# Mutating a minibinder against a Chitinophaga depolymerase

The target is poly(3-hydroxyalkanoate) depolymerase from Chitinophaga solisilvae, possibly a single domain of it.

Target sequence: MKSEIIHLITQILIEIIPDLADADIDPNESFVKLGANSVDRGELIALTIERLDLNIFPTELASAQTVNELADLIEEKG

Starting minibinder: SKEEALKEMLEKMKEVEKFYIEKFKNQNPTEENLKENIREFRRKMEDIMEEYEDKYGLDEDEVEAKSEKALILFFTAIRSVFREKKKKNQQ

Computed backbone of the complex, before any changes:
Amino acid sequence: MKSEIIHLITQILIEIIPDLADADIDPNESFVKLGANSVDRGELIALTIERLDLNIFPTELASAQTVNELADLIEEKG
Amino acid sequence: SKEEALKEMLEKMKEVEKFYIEKFKNQNPTEENLKENIREFRRKMEDIMEEYEDKYGLDEDEVEAKSEKALILFFTAIRSVFREKKKKNQQ
Repeated sequence: MKSEIIHLITQILIEIIPDLADADIDPNESFVKLGANSVDRGELIALTIERLDLNIFPTELASAQTVNELADLIEEKG
Repeated sequence: SKEEALKEMLEKMKEVEKFYIEKFKNQNPTEENLKENIREFRRKMEDIMEEYEDKYGLDEDEVEAKSEKALILFFTAIRSVFREKKKKNQQ
């Protein structure tokens, strides 16, 4: 369940930053170190909510700094 | 002050967000148009954040943190417009 969420978030991140397609994305690596600025992260959160059909206020996910943290917040609040 | 500069930055960002939402509302709802609006929006927002960081010596992490909610709301809004317009076109 969480692994499926992590996989989806990772796919969306690659859509936003295509250079990551050839990388082994560590779910515990910070978005900043992966090259995702605040604009990229805003898009990531919006797309994640849309594709998972989440009933979460988008700003509740703003504190996540890694793929794993975002997945944790989604499981907690979803 | 730095607090006033941050507030001014956020007001500028809100104006840019409003502009691109309205621009996209007046366009055909294609993936290409959505991507173009997002690309231009990204450029403008990154320029604004950089300008205020350089001019007023604002902390990059604080600028990012204060901007994050507004950026999330923009992407949510423009994607909502995209979905609504595509639904309308399928009628």

Every structure and binding outcome here is a computational prediction, not a measurement.

## 1. I72R

The starting design is the first reference, and its I72 rests against target I45, P58 and A62. I72R renders the binder far less potent in the prediction, with no reliable bound structure. A long, charged side chain probably suits this nonpolar patch poorly.

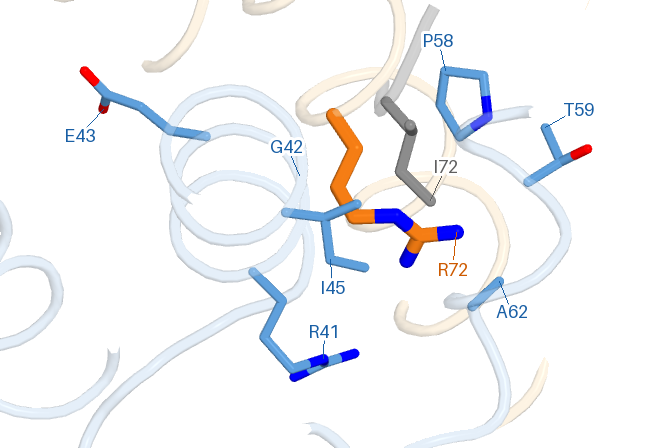
I72R laid onto the earlier design's pose near target I45, P58 and A62, with the old side chain gray, the new one orange and target residues blue. Throughout, dashed lines are the polar contacts of just the one model drawn; the text counts only contacts that most of the models share.

## 2. L73P

Binder L73, in helix 3, touches target T59. The takeaway for L73P is that predicted binding deteriorates sharply. The complex cannot be modelled confidently. Proline lacks a backbone NH and likely disturbs the helix that carries most of the interface.

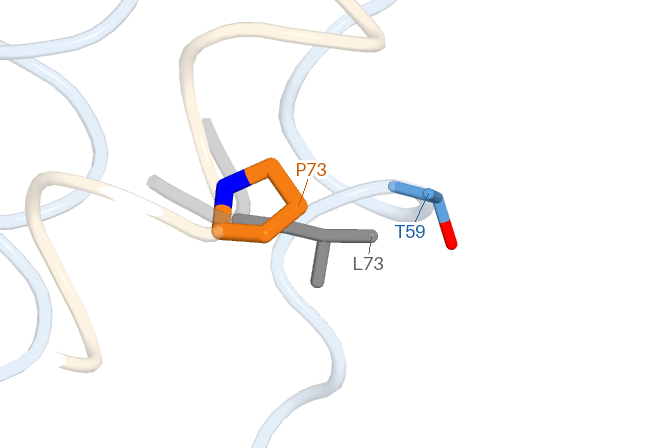
L73P beside target T59.

## 3. R79Q

Binder R79 lies against target L47 and E50, forming a salt bridge with the latter. The predicted affinity with R79Q trails the reference's. Glutamine keeps only the L47 contact, suggesting that the charge pair matters.

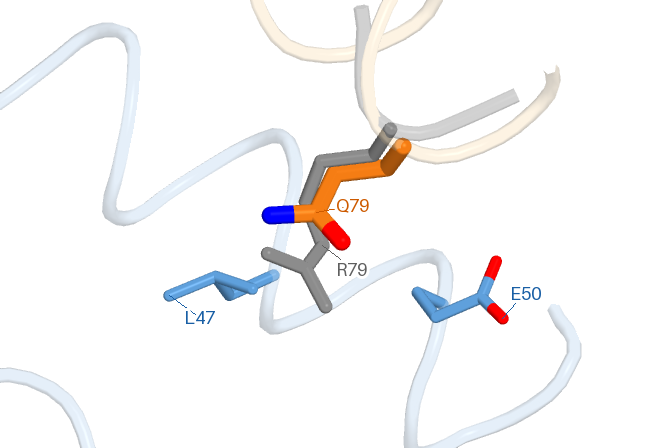
R79Q with target L47 and E50.

## 4. R79Y

An aromatic ring replaces the same arginine. The R79Y variant is predicted to associate less readily than the reference. Tyrosine touches target L47 and E43 and hydrogen-bonds to E43, but leaves E50. Binder E68 also loses its salt bridge to target R41. The new contacts apparently cannot make up for these losses.

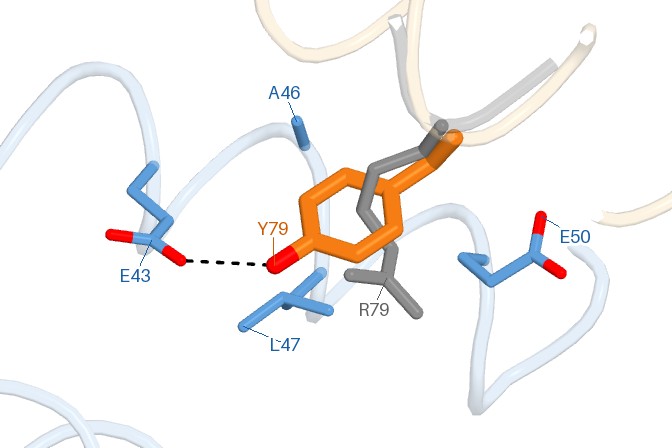
R79Y with target E43, L47 and E50.

## 5. R42N

Binder R42, in helix 2, covers target V39 and forms salt bridges with D40 and E43. R42N makes the binder far less potent in the model, and its placement becomes uncertain. Asparagine may be too short and polar to cover V39.

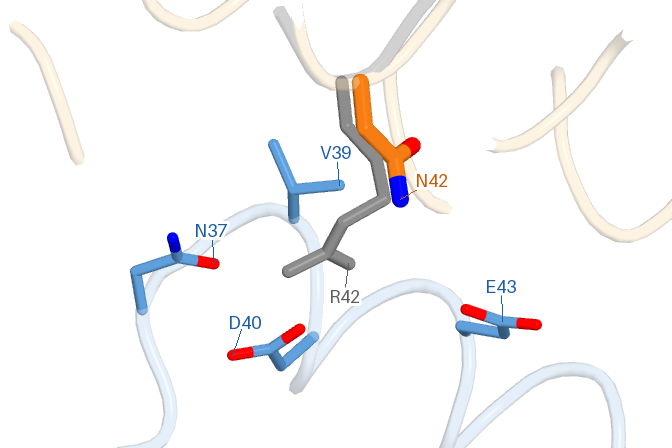
R42N near target V39, D40 and E43.

## 6. K69A/F75L/R83Q

Binder K69 touches target T59, F75 lies across target V39, G42 and E43, and R83 forms a salt bridge with target E50. With all three mutated, predicted binding deteriorates greatly. No dependable complex emerges. Each side chain shrinks, which could thin the interface, but this variant cannot separate their effects.

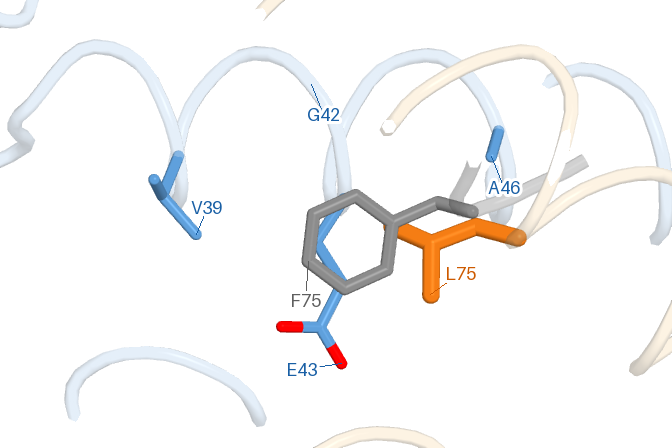
F75L near target V39, G42 and E43.

## 7. E68L

Binder E68 forms a salt bridge with target R41. The predicted affinity conferred by E68L far exceeds the reference's, and this variant becomes the reference. Leucine nestles against target S38, R41 and A62, while binder K69 gains contact with A62. Nonpolar packing here seems worth more than the charge pair, perhaps because glutamate is costly to strip of water.

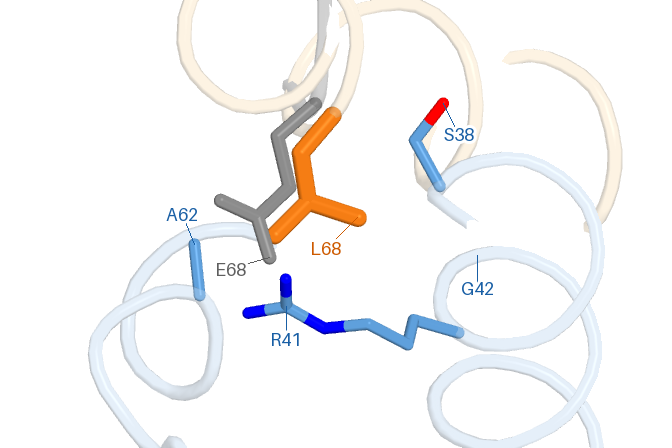
E68L with target S38, R41 and A62.

## 8. R42M/E46N/R83H

Binder R42 contacts target V39, D40 and E43, E46 hydrogen-bonds to target N37, and R83 pairs with target E50. This variant is predicted to associate about as readily as the reference, which stays in place.

Binder M42 still covers V39, N46 keeps the N37 bond, and H83 hydrogen-bonds to E50. Binder S67 gains a hydrogen bond to target S38 and T76 reaches target A46, while R79 packs less against E50. The salt bridges from positions 42 and 83 look dispensable in this combination, although gains could mask losses.

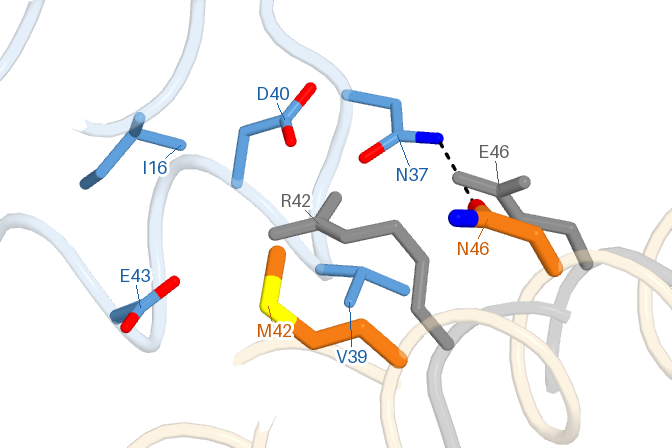
R42M and E46N near target N37, V39, D40 and E43.

## 9. F75L

Binder F75, which spans target V39, G42 and E43, now changes alone. F75L renders the binder far less potent in the prediction. Leucine retains G42 and E43 but misses V39, and binder R79 packs less against target E50. Glycine leaves room on the target helix that a flat ring probably fills better. This mutation may also account for much of variant 6's decline.

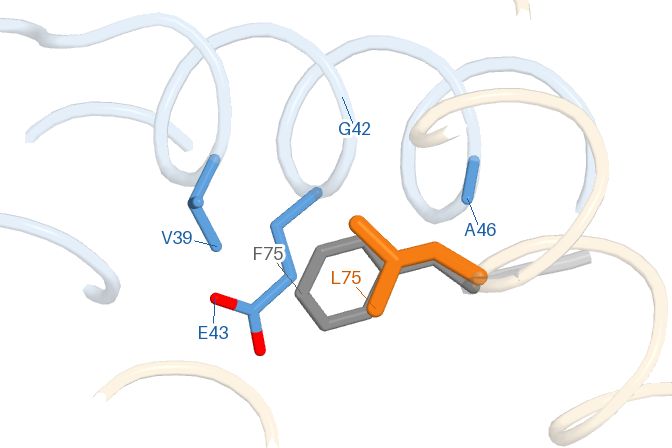
F75L with target V39, G42 and E43.

## 10. K69L/I72Q/R83P

Binder K69 touches target T59 and A62, I72 sits on the I45, P58 and A62 patch, and R83 pairs with target E50. The takeaway is a steep fall in predicted binding, with no trustworthy docked structure. A polar group on the nonpolar patch and a proline in the helix are both plausible causes, but neither is isolated.

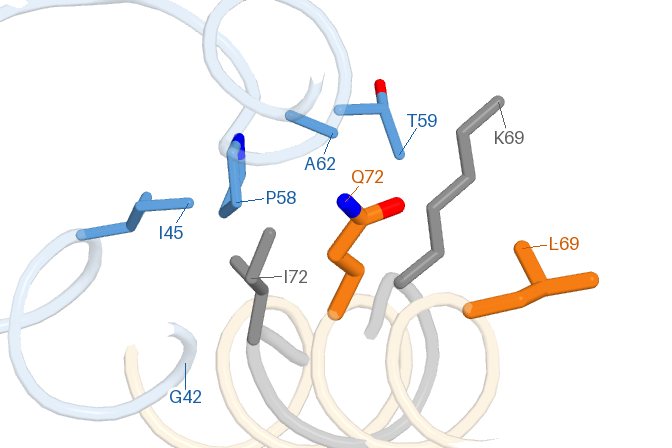
I72Q and K69L near target I45, P58, T59 and A62.

## 11. E46N

Binder E46 hydrogen-bonds to target N37. The computed affinity with E46N roughly equals the reference's, so the mutation is not kept. Asparagine preserves the bond, which apparently needs no charge. Binder E64 trades its hydrogen bonds to target S38 for packing and a salt bridge with R41, while binder S67 bonds to S38.

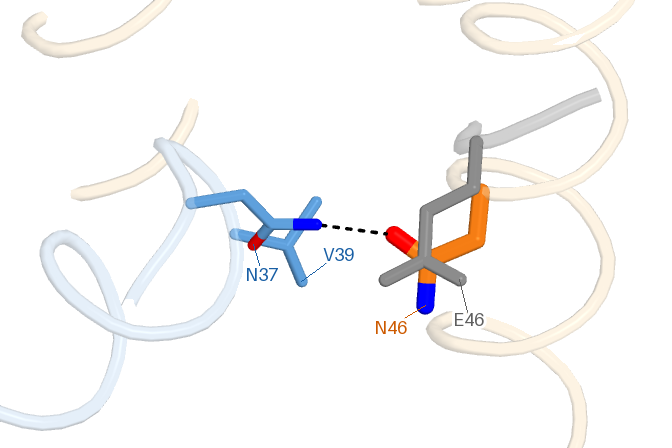
E46N with target N37 and V39.

## 12. E64D/L73Q/R79F

Binder E64 hydrogen-bonds to target S38, including its backbone, L73 touches target T59, and R79 contacts target L47 and E50. The variant is expected to associate less readily than the reference.

Binder D64 holds S38 without the backbone bond, Q73 makes no stable contact, and K69 loses target A62. F79 touches target A46 and L47 but forfeits the salt bridge. That fits the other results at position 79, though any of the three mutations could contribute.

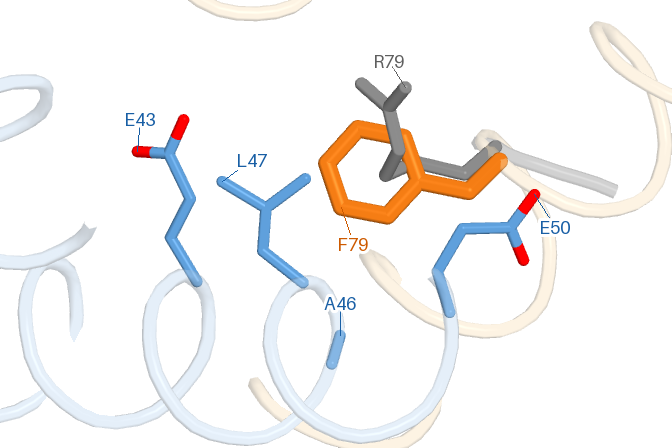
R79F with target A46, L47 and E50.

## 13. T76Y

Binder T76 touches target P58. T76Y leaves the binder about equally potent in the prediction, and the reference stands. Tyrosine keeps P58 and extends to target I49. There appears to be room for a ring, but the extra contact alone brings no clear benefit.

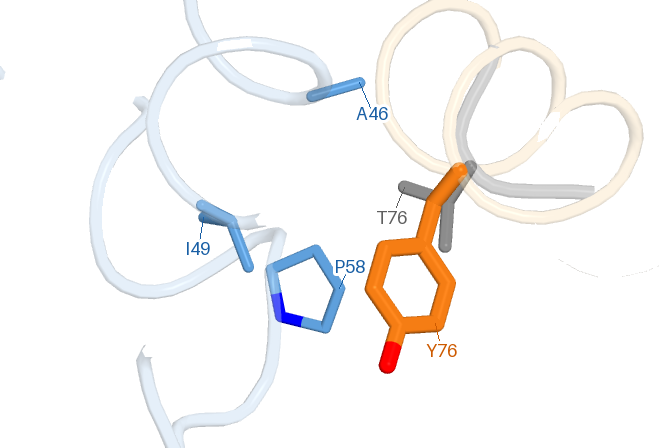
T76Y with target I49 and P58.

## 14. R42K

Binder R42 covers target V39 and pairs with D40 and E43. With R42K, predicted binding holds about steady, so arginine stays. Lysine loses D40 but retains E43 and V39. Arginine, lysine and methionine all reach V39, suggesting that a long chain with a nonpolar stretch matters more than charge.

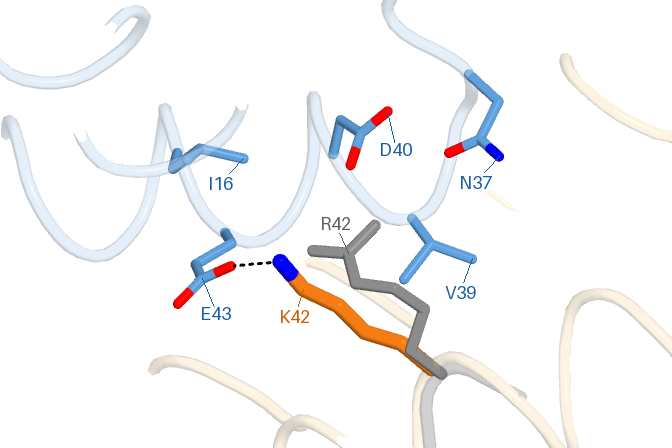
R42K with target V39, D40 and E43.

## 15. E50A/F74S/T76Y

The binder's own E50 and F74 have no lasting contact with the target, while T76 touches target P58. The predicted affinity of this variant exceeds the reference's, and all three mutations carry forward.

Binder Y76 again reaches target I49 and P58, while A50 and S74 remain off the interface. Binder E46 swaps its bond to target N37 for packing on V39, and R79 packs less against target E50. Since T76Y alone was neutral, the gain probably involves one or both of the other mutations, but the contacts do not explain how.

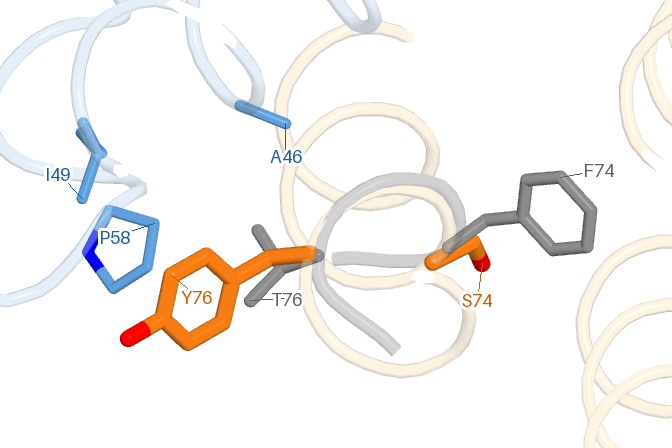
T76Y and F74S, with target A46, I49 and P58.

## 16. M49F/E64N/F75W

Binder M49 only grazes target S38 and V39, E64 hydrogen-bonds to S38, and F75 spans V39, G42 and E43. This variant is predicted to associate far less readily than the reference.

Binder F49 meets V39 and S67 bonds to S38, but N64 loses the bond to the S38 backbone. W75 leaves V39 for target A46 while keeping G42 and E43, and binder E46 also loses V39. As with leucine, a poorer fit at position 75 is a plausible cause, though the other mutations may share responsibility.

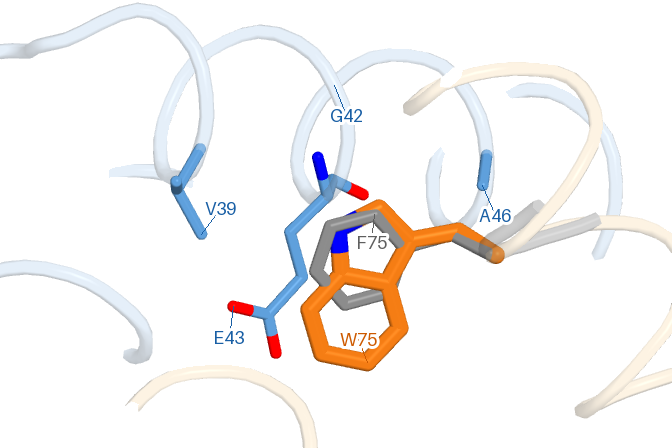
F75W with target V39, G42, E43 and A46.

## 17. S67Y/K69M/L71W

Binder S67 brushes target S38, K69 touches T59 and A62, and L71 rests on S38 and V39. Together, the mutations render the binder far less potent in the model, with no convincing bound arrangement. Two bulky rings may crowd target S38, although K69M cannot be ruled out.

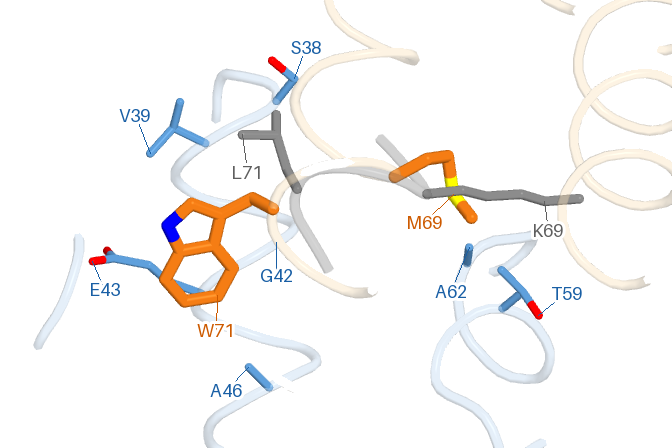
L71W and K69M near target S38, V39, T59 and A62.

## What the predictions favor for this target

The best design is variant 15, which carries E50A/E68L/F74S/T76Y. It has a confidently modelled interface and is predicted to bind far better than the start.

Final sequence: SKEEALKEMLEKMKEVEKFYIEKFKNQNPTEENLKENIREFRRKMEDIMAEYEDKYGLDEDEVEAKSLKALILSFYAIRSVFREKKKKNQQ

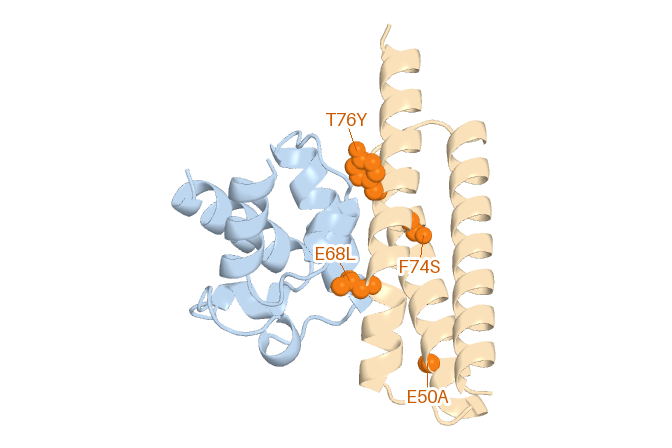
The final complex, with the target pale blue, the binder pale orange and side chains that differ from the start as orange spheres.

The predictions favor a nonpolar center on binder helix 3: leucine at 68 against target S38, R41 and A62, isoleucine at 72 on I45, P58 and A62, and phenylalanine at 75 across V39, G42 and E43. Around it, they favor arginine at binder 79 to pair with target E50, and a long side chain at binder 42 to cover target V39.

Binder 46 accepts glutamate or asparagine, and 76 accepts threonine or tyrosine. Binder E64, K69, L71 and R83 also contact the target, but were changed only in groups, so their individual needs remain uncertain.

The predictions disfavor proline within helix 3, a charged or probably any polar residue at binder 72, a short polar one at 42, and losing the positive charge at 79. Leucine at 75 fares badly, and tryptophan there or added bulk at 67 and 71 is suspect. Extra contacts alone do not ensure better predicted binding.